# Side-chain changes in a minibinder against MoeB

The target is the molybdopterin biosynthesis protein MoeB from unclassified Syntrophaceae, possibly a single domain of it.

Target sequence: MRISAADVYQSVKEGKATLVCAYKQEEICRSMWIDGAVSLSEFESRLPGPAKDHAIIFYCGSGVVAARIAGTYLNRGYTNIKVLDGGIAAWKKAGYSLAGEK

Starting binder, 88 residues: MKKYFYIVEVLASKEIYEKHKDFFSPENGYYAFQQVFTADAKNKKELEKVGKKNAKKFLKENGIDIDLDDIVVIAVSEKLYEKLKKEQ

In silico complex, binder last:
């Protein structure tokens, strides 16, 4: 399921969802860091800790990598998986900043 | 000027994908072009502009017209570039 930049911003601000940068190569995430996000490796180090219905939002540059990673978690029985629709491109179009750009 | 290594990510509509299957891979409801490139630029901010322009030109030369705002440019190290280049 895809989620808008505005809804991602609100869900993270309210502490209701875990925001995950979906790239396995963490170097890539450092150029597009959303404030409050965790890396994929950090998120995976917490497994199986979060409940299967915990809200998890994946993001990447465009949404492609996030959708692939989201699919693997859906196959593992997670029921509340979302993808930032349009990735960082949509995030910037919506007027939101990345970490270190303020 | 510095030499940069970067990833381009572009999403296509289903219609564009159907006409250009050599350029886009289907991934869970997305149709993605992902390739690595090099370019000279003054800094990372200027790299984003140069990378988007070069990607748009490259795609346009192949009949694919994508808005600059839909092109994602991601600076990476030379080491990561070489790894990804081998995987292409």
């Amino acid at each position: 399921m895809r989620i808008s930049a505005a809804d991602v911003y609100q869900s993270v601000k309210e502490g209701k969802a875990t925001l995950v940068c979906a790239y396995k190569q963490e170097e890539i995430c450092r150029s597009m860091w959303i404030d409050g996000a965790v890396s994929l490796s950090e998120f995976e180090s917490r497994l199986p800790g979060p409940a299967k219905d915990h809200a998890i939002i994946f993001y990447c540059g465009s949404g492609v990598v996030a959708a692939r990673i989201a699919g693997t978690y859906l196959n593992r029985g997670y029921t509340n998986i979302k993808v930032l629709d349009g990735g960082i491109a949509a995030w910037k179009k919506a007027g939101y900043s990345l970490a270190g750009e303020k | 000027m510095k030499k940069y290594f970067y990833i381009v990510e572009v999403l296509a509509s289903k219609e564009i994908y159907e006409k250009h299957k050599d350029f886009f891979s289907p991934e869970n409801g997305y149709y993605a072009f992902q390739q690595v490139f090099t370019a000279d630029a003054k800094n990372k901010k200027e790299l984003e502009k140069v990378g988007k322009k070069n990607a748009k030109k490259f795609l346009k030369e192949n009949g694919i017209d994508i808005d600059l705002d839909d092109i994602v440019v991601i600076a990476v190290s030379e080491k990561l570039y070489e790894k990804l280049k081998k995987e292409q």

The site centres on the target's G61–S62–G63 loop and the following helix, which carries V64, A67 and R68. Around them lie target R2, a patch including Y23, E27, I28 and M32, and the lysines K92 and K93. The binder meets this surface largely with its strands.

All structures and outcomes here are computed predictions, and experiments might show something different. Each trial starts from the best design so far and is compared with it.

## Trial 1: L80→F

With L80→F, predicted affinity decreases. Binder L80, in the third helix, rests against target Q25, E27 and I28. The variant cannot be placed reliably, so its contacts are unknown, though the ring may be too bulky here. Leucine stays.

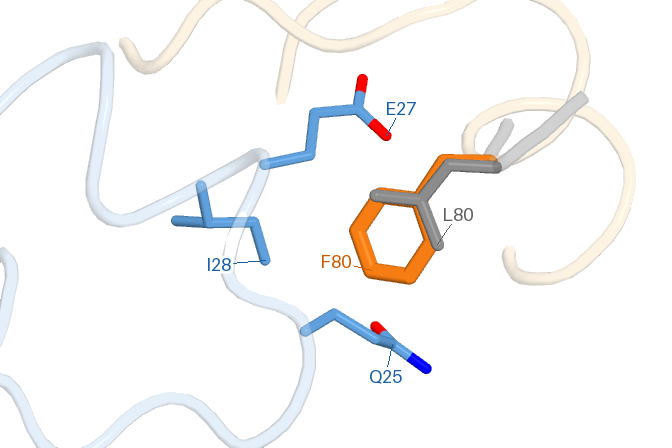
L80→F beside target Q25, E27 and I28, with the old side chain gray, the new one orange and target residues blue. Here and below, any dashes link polar atoms that lie close in one sampled model; the text counts only contacts that most of the models share.

## Trial 2: Q34→A

Q34→A leaves predicted affinity about the same. The glutamine, on the binder's third strand, only grazes target V64 and V65, and alanine makes no lasting contact. There seems to be little to lose, and the change is not kept.

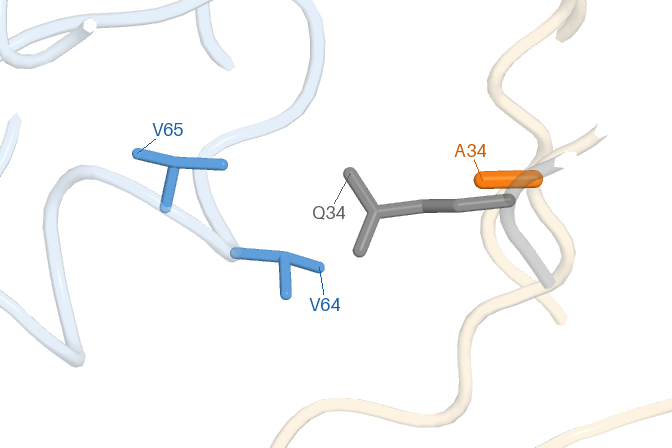
Q34→A near target V64 and V65.

## Trial 3: L80→V

Predicted affinity holds roughly steady with L80→V. Valine touches the same target residues as leucine, suggesting that a smaller aliphatic group suffices. Elsewhere, binder N28 gains a hydrogen bond to the backbone of target A67, while some packing on target S62 and V64 disappears. L80 is retained.

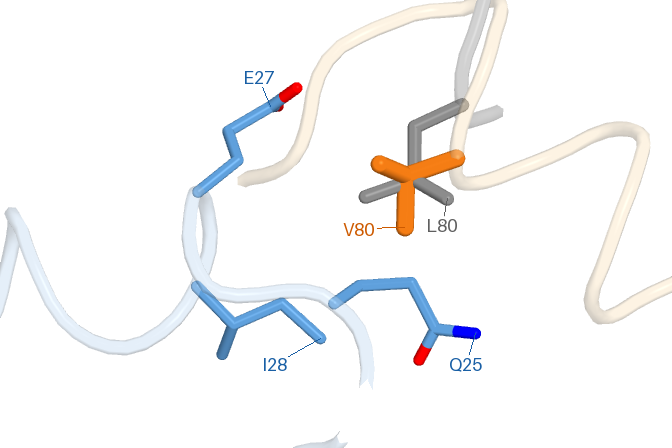
L80→V with target Q25, E27 and I28.

## Trial 4: L80→H

L80→H decreases predicted affinity and is dropped. As with phenylalanine, no dependable bound arrangement emerges to compare with leucine's. Both rings fare worse while valine is tolerated, so the surface around target I28 appears to prefer an aliphatic partner.

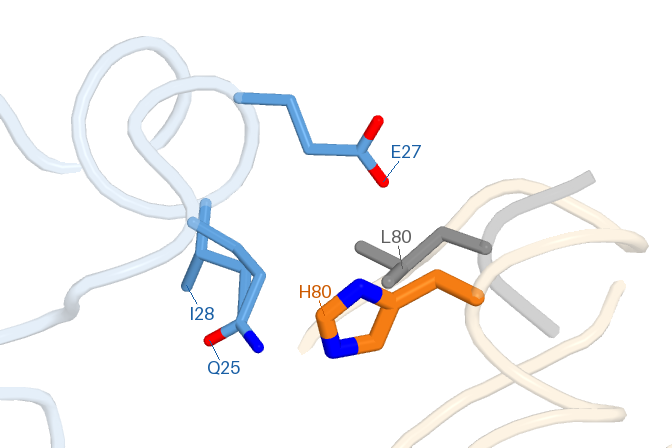
L80→H with target Q25, E27 and I28.

## Trial 5: V72→E

After V72→E, predicted affinity decreases. Valine, on the binder's fourth strand, lies against target G61 and S62. The variant's placement is uncertain, but a carboxylate pressed onto this loop would plausibly lose water without finding a compensating partner. Valine remains.

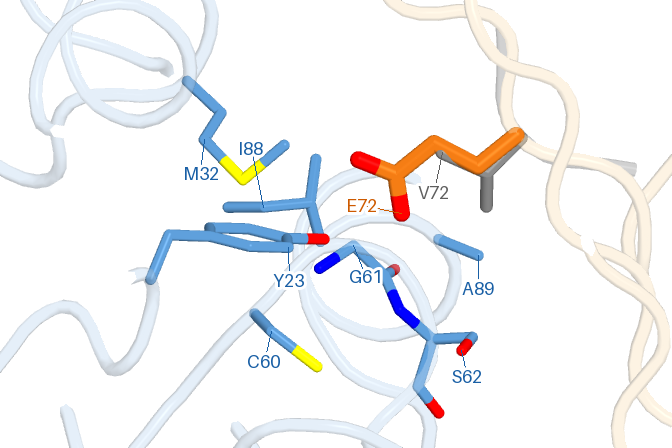
V72→E laid onto the earlier design's pose, among target residues including G61, S62, I88 and A89.

## Trial 6: A32→M

A32→M makes little difference to predicted affinity. Either side chain reaches target V64 from the third strand. Binder A75 gains a backbone hydrogen bond to target S31, but binder G29 loses its bond to target R2, and binder Y30 leaves target A67. These shifts may cancel, and alanine stays.

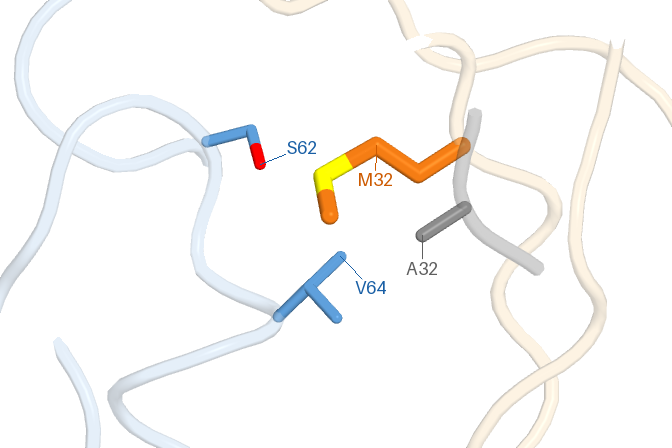
Binder A32→M near target S62 and V64.

## Trial 7: L11→M

Predicted affinity is essentially unchanged by L11→M. Leucine, on the first strand, sits against target S62 and V64, whereas methionine only brushes S62 and G86. Binder E9 adds packing on target Y23, and binder N28 bonds to the backbone of target A67. Leucine's packing seems dispensable or offset, but methionine is not adopted.

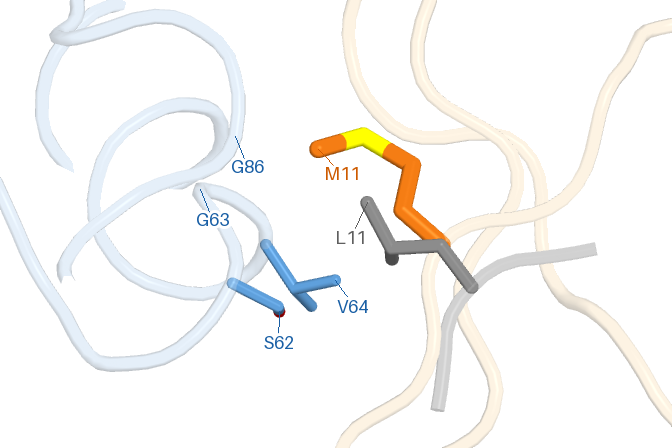
L11→M beside target S62, G63, V64 and G86.

## Trial 8: Y30→R

With Y30→R, predicted affinity decreases. Tyrosine, on the third strand, covers target R2, G63, V64 and A67. Arginine gives up A67, while forming a salt bridge with target D85 and a hydrogen bond to the backbone of target S62. It also brings its positive charge close to target R2. Repulsion and the cost of partly burying a charge probably outweigh the new bonds, and the change is discarded.

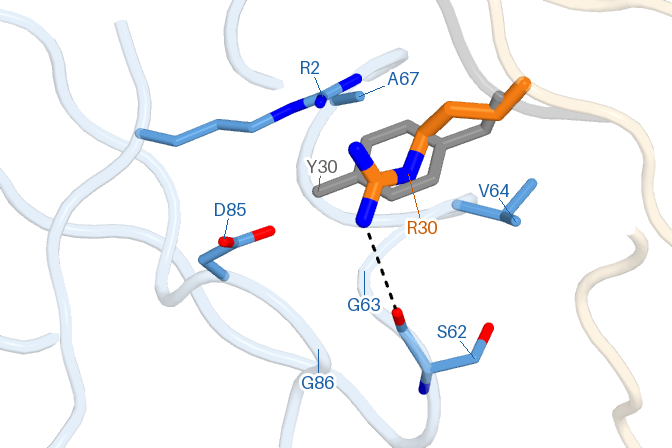
Y30→R among target residues including R2, S62, A67 and D85.

## Trial 9: L11→V

L11→V increases predicted affinity. Valine only skims target S62 and V64, where leucine packs more fully, so the contacts do not explain the gain. One possibility is that β-branched valine, which favors strands more than leucine or methionine does, steadies the binder's first strand. V11 is carried forward.

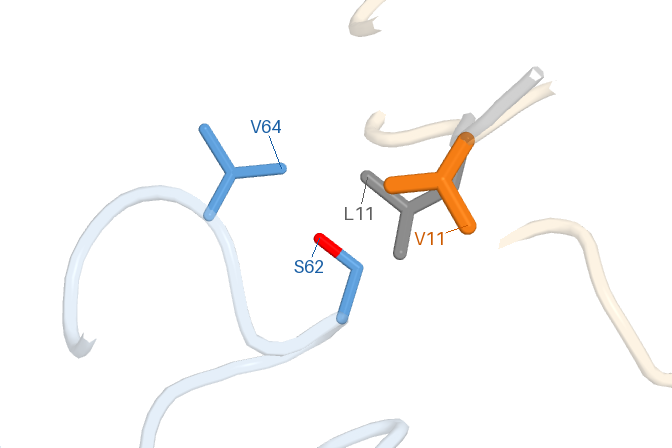
L11→V next to target S62 and V64.

## Trial 10: V11→P

Predicted affinity decreases with V11→P. Proline packs against target S62 more firmly than valine, binder V72 also gains contact there, and binder N28 bonds to the backbone of target A67. The cause may instead lie within the binder, since proline lacks a backbone NH and fits poorly in strands. Valine is kept.

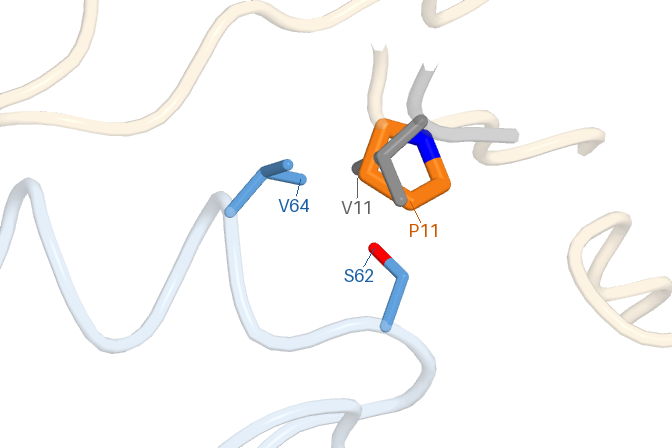
V11→P next to target S62 and V64.

## Trial 11: E9→S

E9→S brings a decrease in predicted affinity. From the first strand, glutamate hydrogen-bonds to target Y23 and to both the side chain and backbone of target S62. Serine keeps only the bond to the S62 side chain and is probably too short to span these partners. E9 stays.

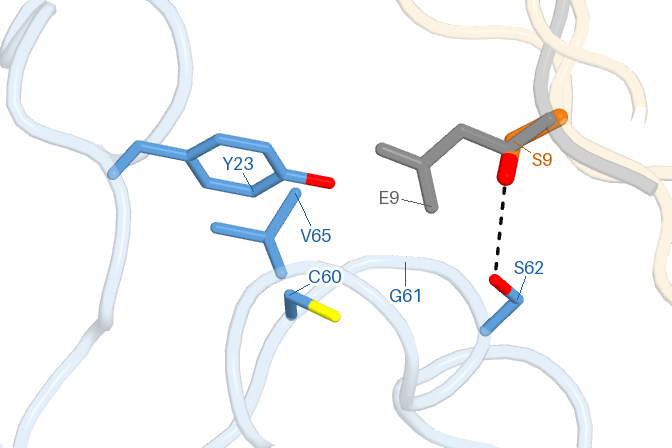
E9→S with target Y23, C60, G61, S62 and V65.

## Trial 12: Y30→F

With Y30→F, predicted affinity increases greatly. In the best design so far, tyrosine hydrogen-bonds to target D85. Phenylalanine loses that bond, keeps the packing on target R2, G63, V64 and A67, and adds V83. Binder E9, V11 and E27 gain packing on target G61, S62 and A67 respectively, while binder N28 loosens from A67.

A likely reading is that this pocket prefers a nonpolar ring, which can settle in without a hydroxyl to desolvate and accommodate. F30 joins V11 in the design.

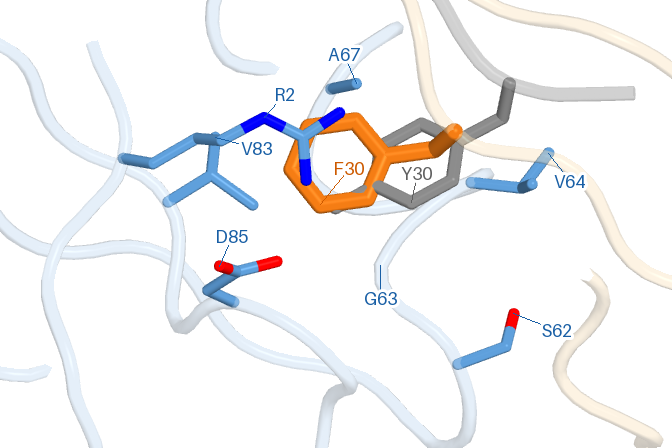
Y30→F among target residues including R2, V64, A67, V83 and D85.

## Trial 13: N28→R

N28→R increases predicted affinity. Asparagine, in a binder loop, makes only glancing contact with target R2 and A67. Arginine lies against target M1, A67 and G71. No salt bridge appears, so the benefit may come from its reach and packing surface more than its charge. R28 is carried forward.

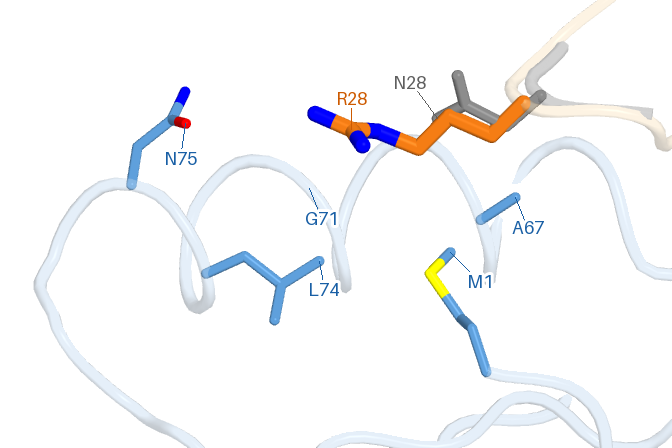
Binder N28→R with target M1, A67, G71, L74 and N75.

## Trial 14: Y4→F

Predicted affinity barely moves with Y4→F. Neither ring holds a contact with the target from this first-strand position, which probably explains why removing a hydroxyl matters so much less here than at binder position 30. Y4 remains.

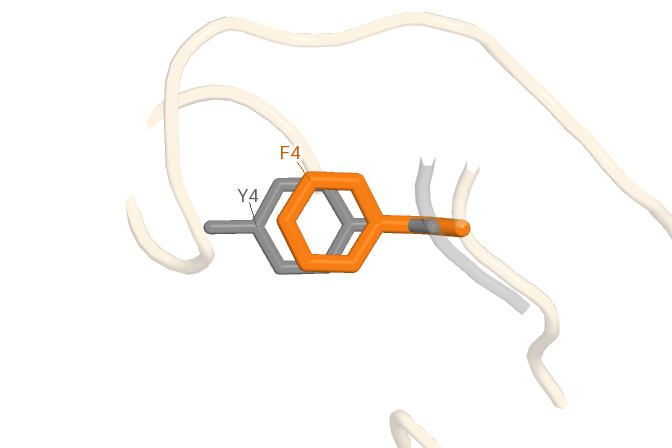
Y4→F, with no target residue close enough to draw.

## Trial 15: D70→N

D70→N leaves predicted affinity much as it was. This binder loop residue trades a salt bridge with target K93 for a hydrogen bond to the same lysine. A neutral polar partner appears sufficient, though aspartate is retained.

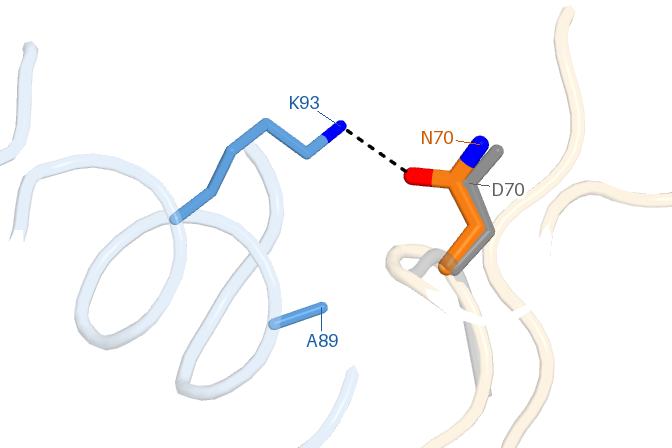
D70→N near target A89 and K93.

## Trial 16: S13→T

S13→T has no clear effect on predicted affinity. Neither side chain engages the target consistently from this binder loop, so the added methyl group presumably has nothing to pack against. Serine stays.

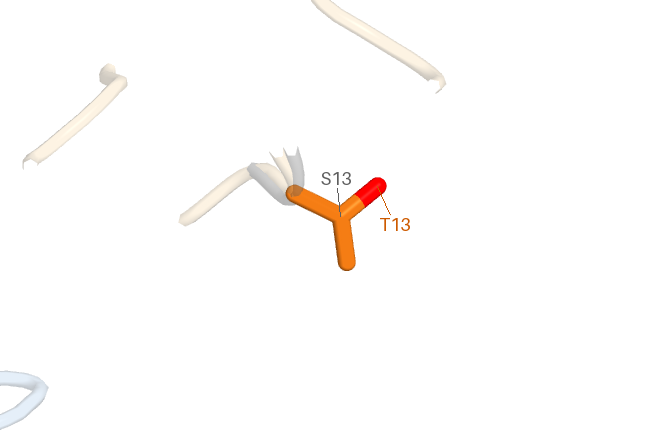
S13→T, with no target residue near enough to show.

## Trial 17: F30→Y

On the reversal F30→Y, predicted affinity decreases sharply. The hydrogen bond to target D85 returns and the contact with target V83 goes. Binder E9 and V72 lose packing on target G61 and A89 respectively, and binder E27 shifts from target A67 to V64. The hydroxyl thus appears costly with R28 present too, and phenylalanine is kept.

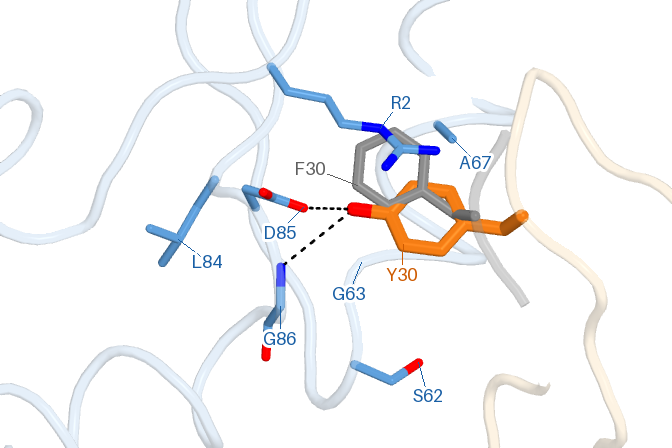
F30→Y among target residues including R2, G63, A67 and D85.

## The final design

The best design overall comes from trial 13 and carries L11→V, N28→R and Y30→F. Its predicted affinity is far higher than that of the starting binder, and its interface is modelled with confidence.

Final sequence: MKKYFYIVEVVASKEIYEKHKDFFSPERGFYAFQQVFTADAKNKKELEKVGKKNAKKFLKENGIDIDLDDIVVIAVSEKLYEKLKKEQ

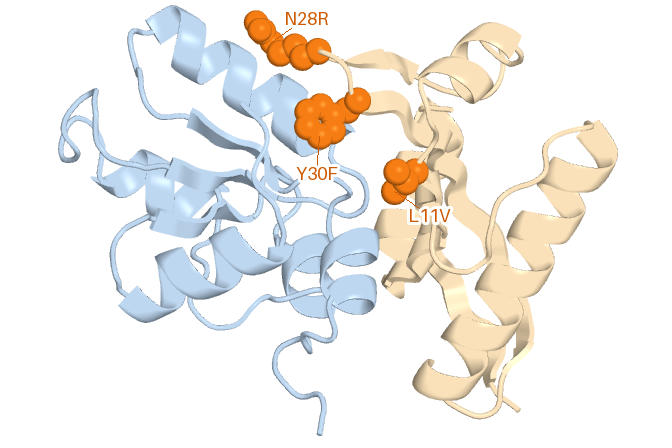
The whole final complex, with the target pale blue, the binder pale orange and side chains that differ from the start as orange spheres.

## What this target wants from a binder

The predictions most strongly favor a nonpolar aromatic ring at binder position 30, against target R2, G63, V64, A67 and V83. Around it, they favor glutamate at binder position 9 to bridge target Y23 and S62, a long side chain such as arginine at 28, and strand-friendly valine at 11. Aliphatic residues suit binder positions 72 and 80, with leucine and valine about equal at 80. At 70, aspartate and asparagine serve similarly opposite target K93.

The modelled interface also rests on binder I7 and I74 against target I28, on hydrogen bonds from binder G29, A75 and S77, and on a salt bridge from binder E48 to target K92, although no trial tests these positions.

The predictions disfavor tyrosine or arginine at binder position 30, even though both bond to target D85. They also argue against serine at 9, proline at 11, glutamate at 72, and phenylalanine or histidine at 80.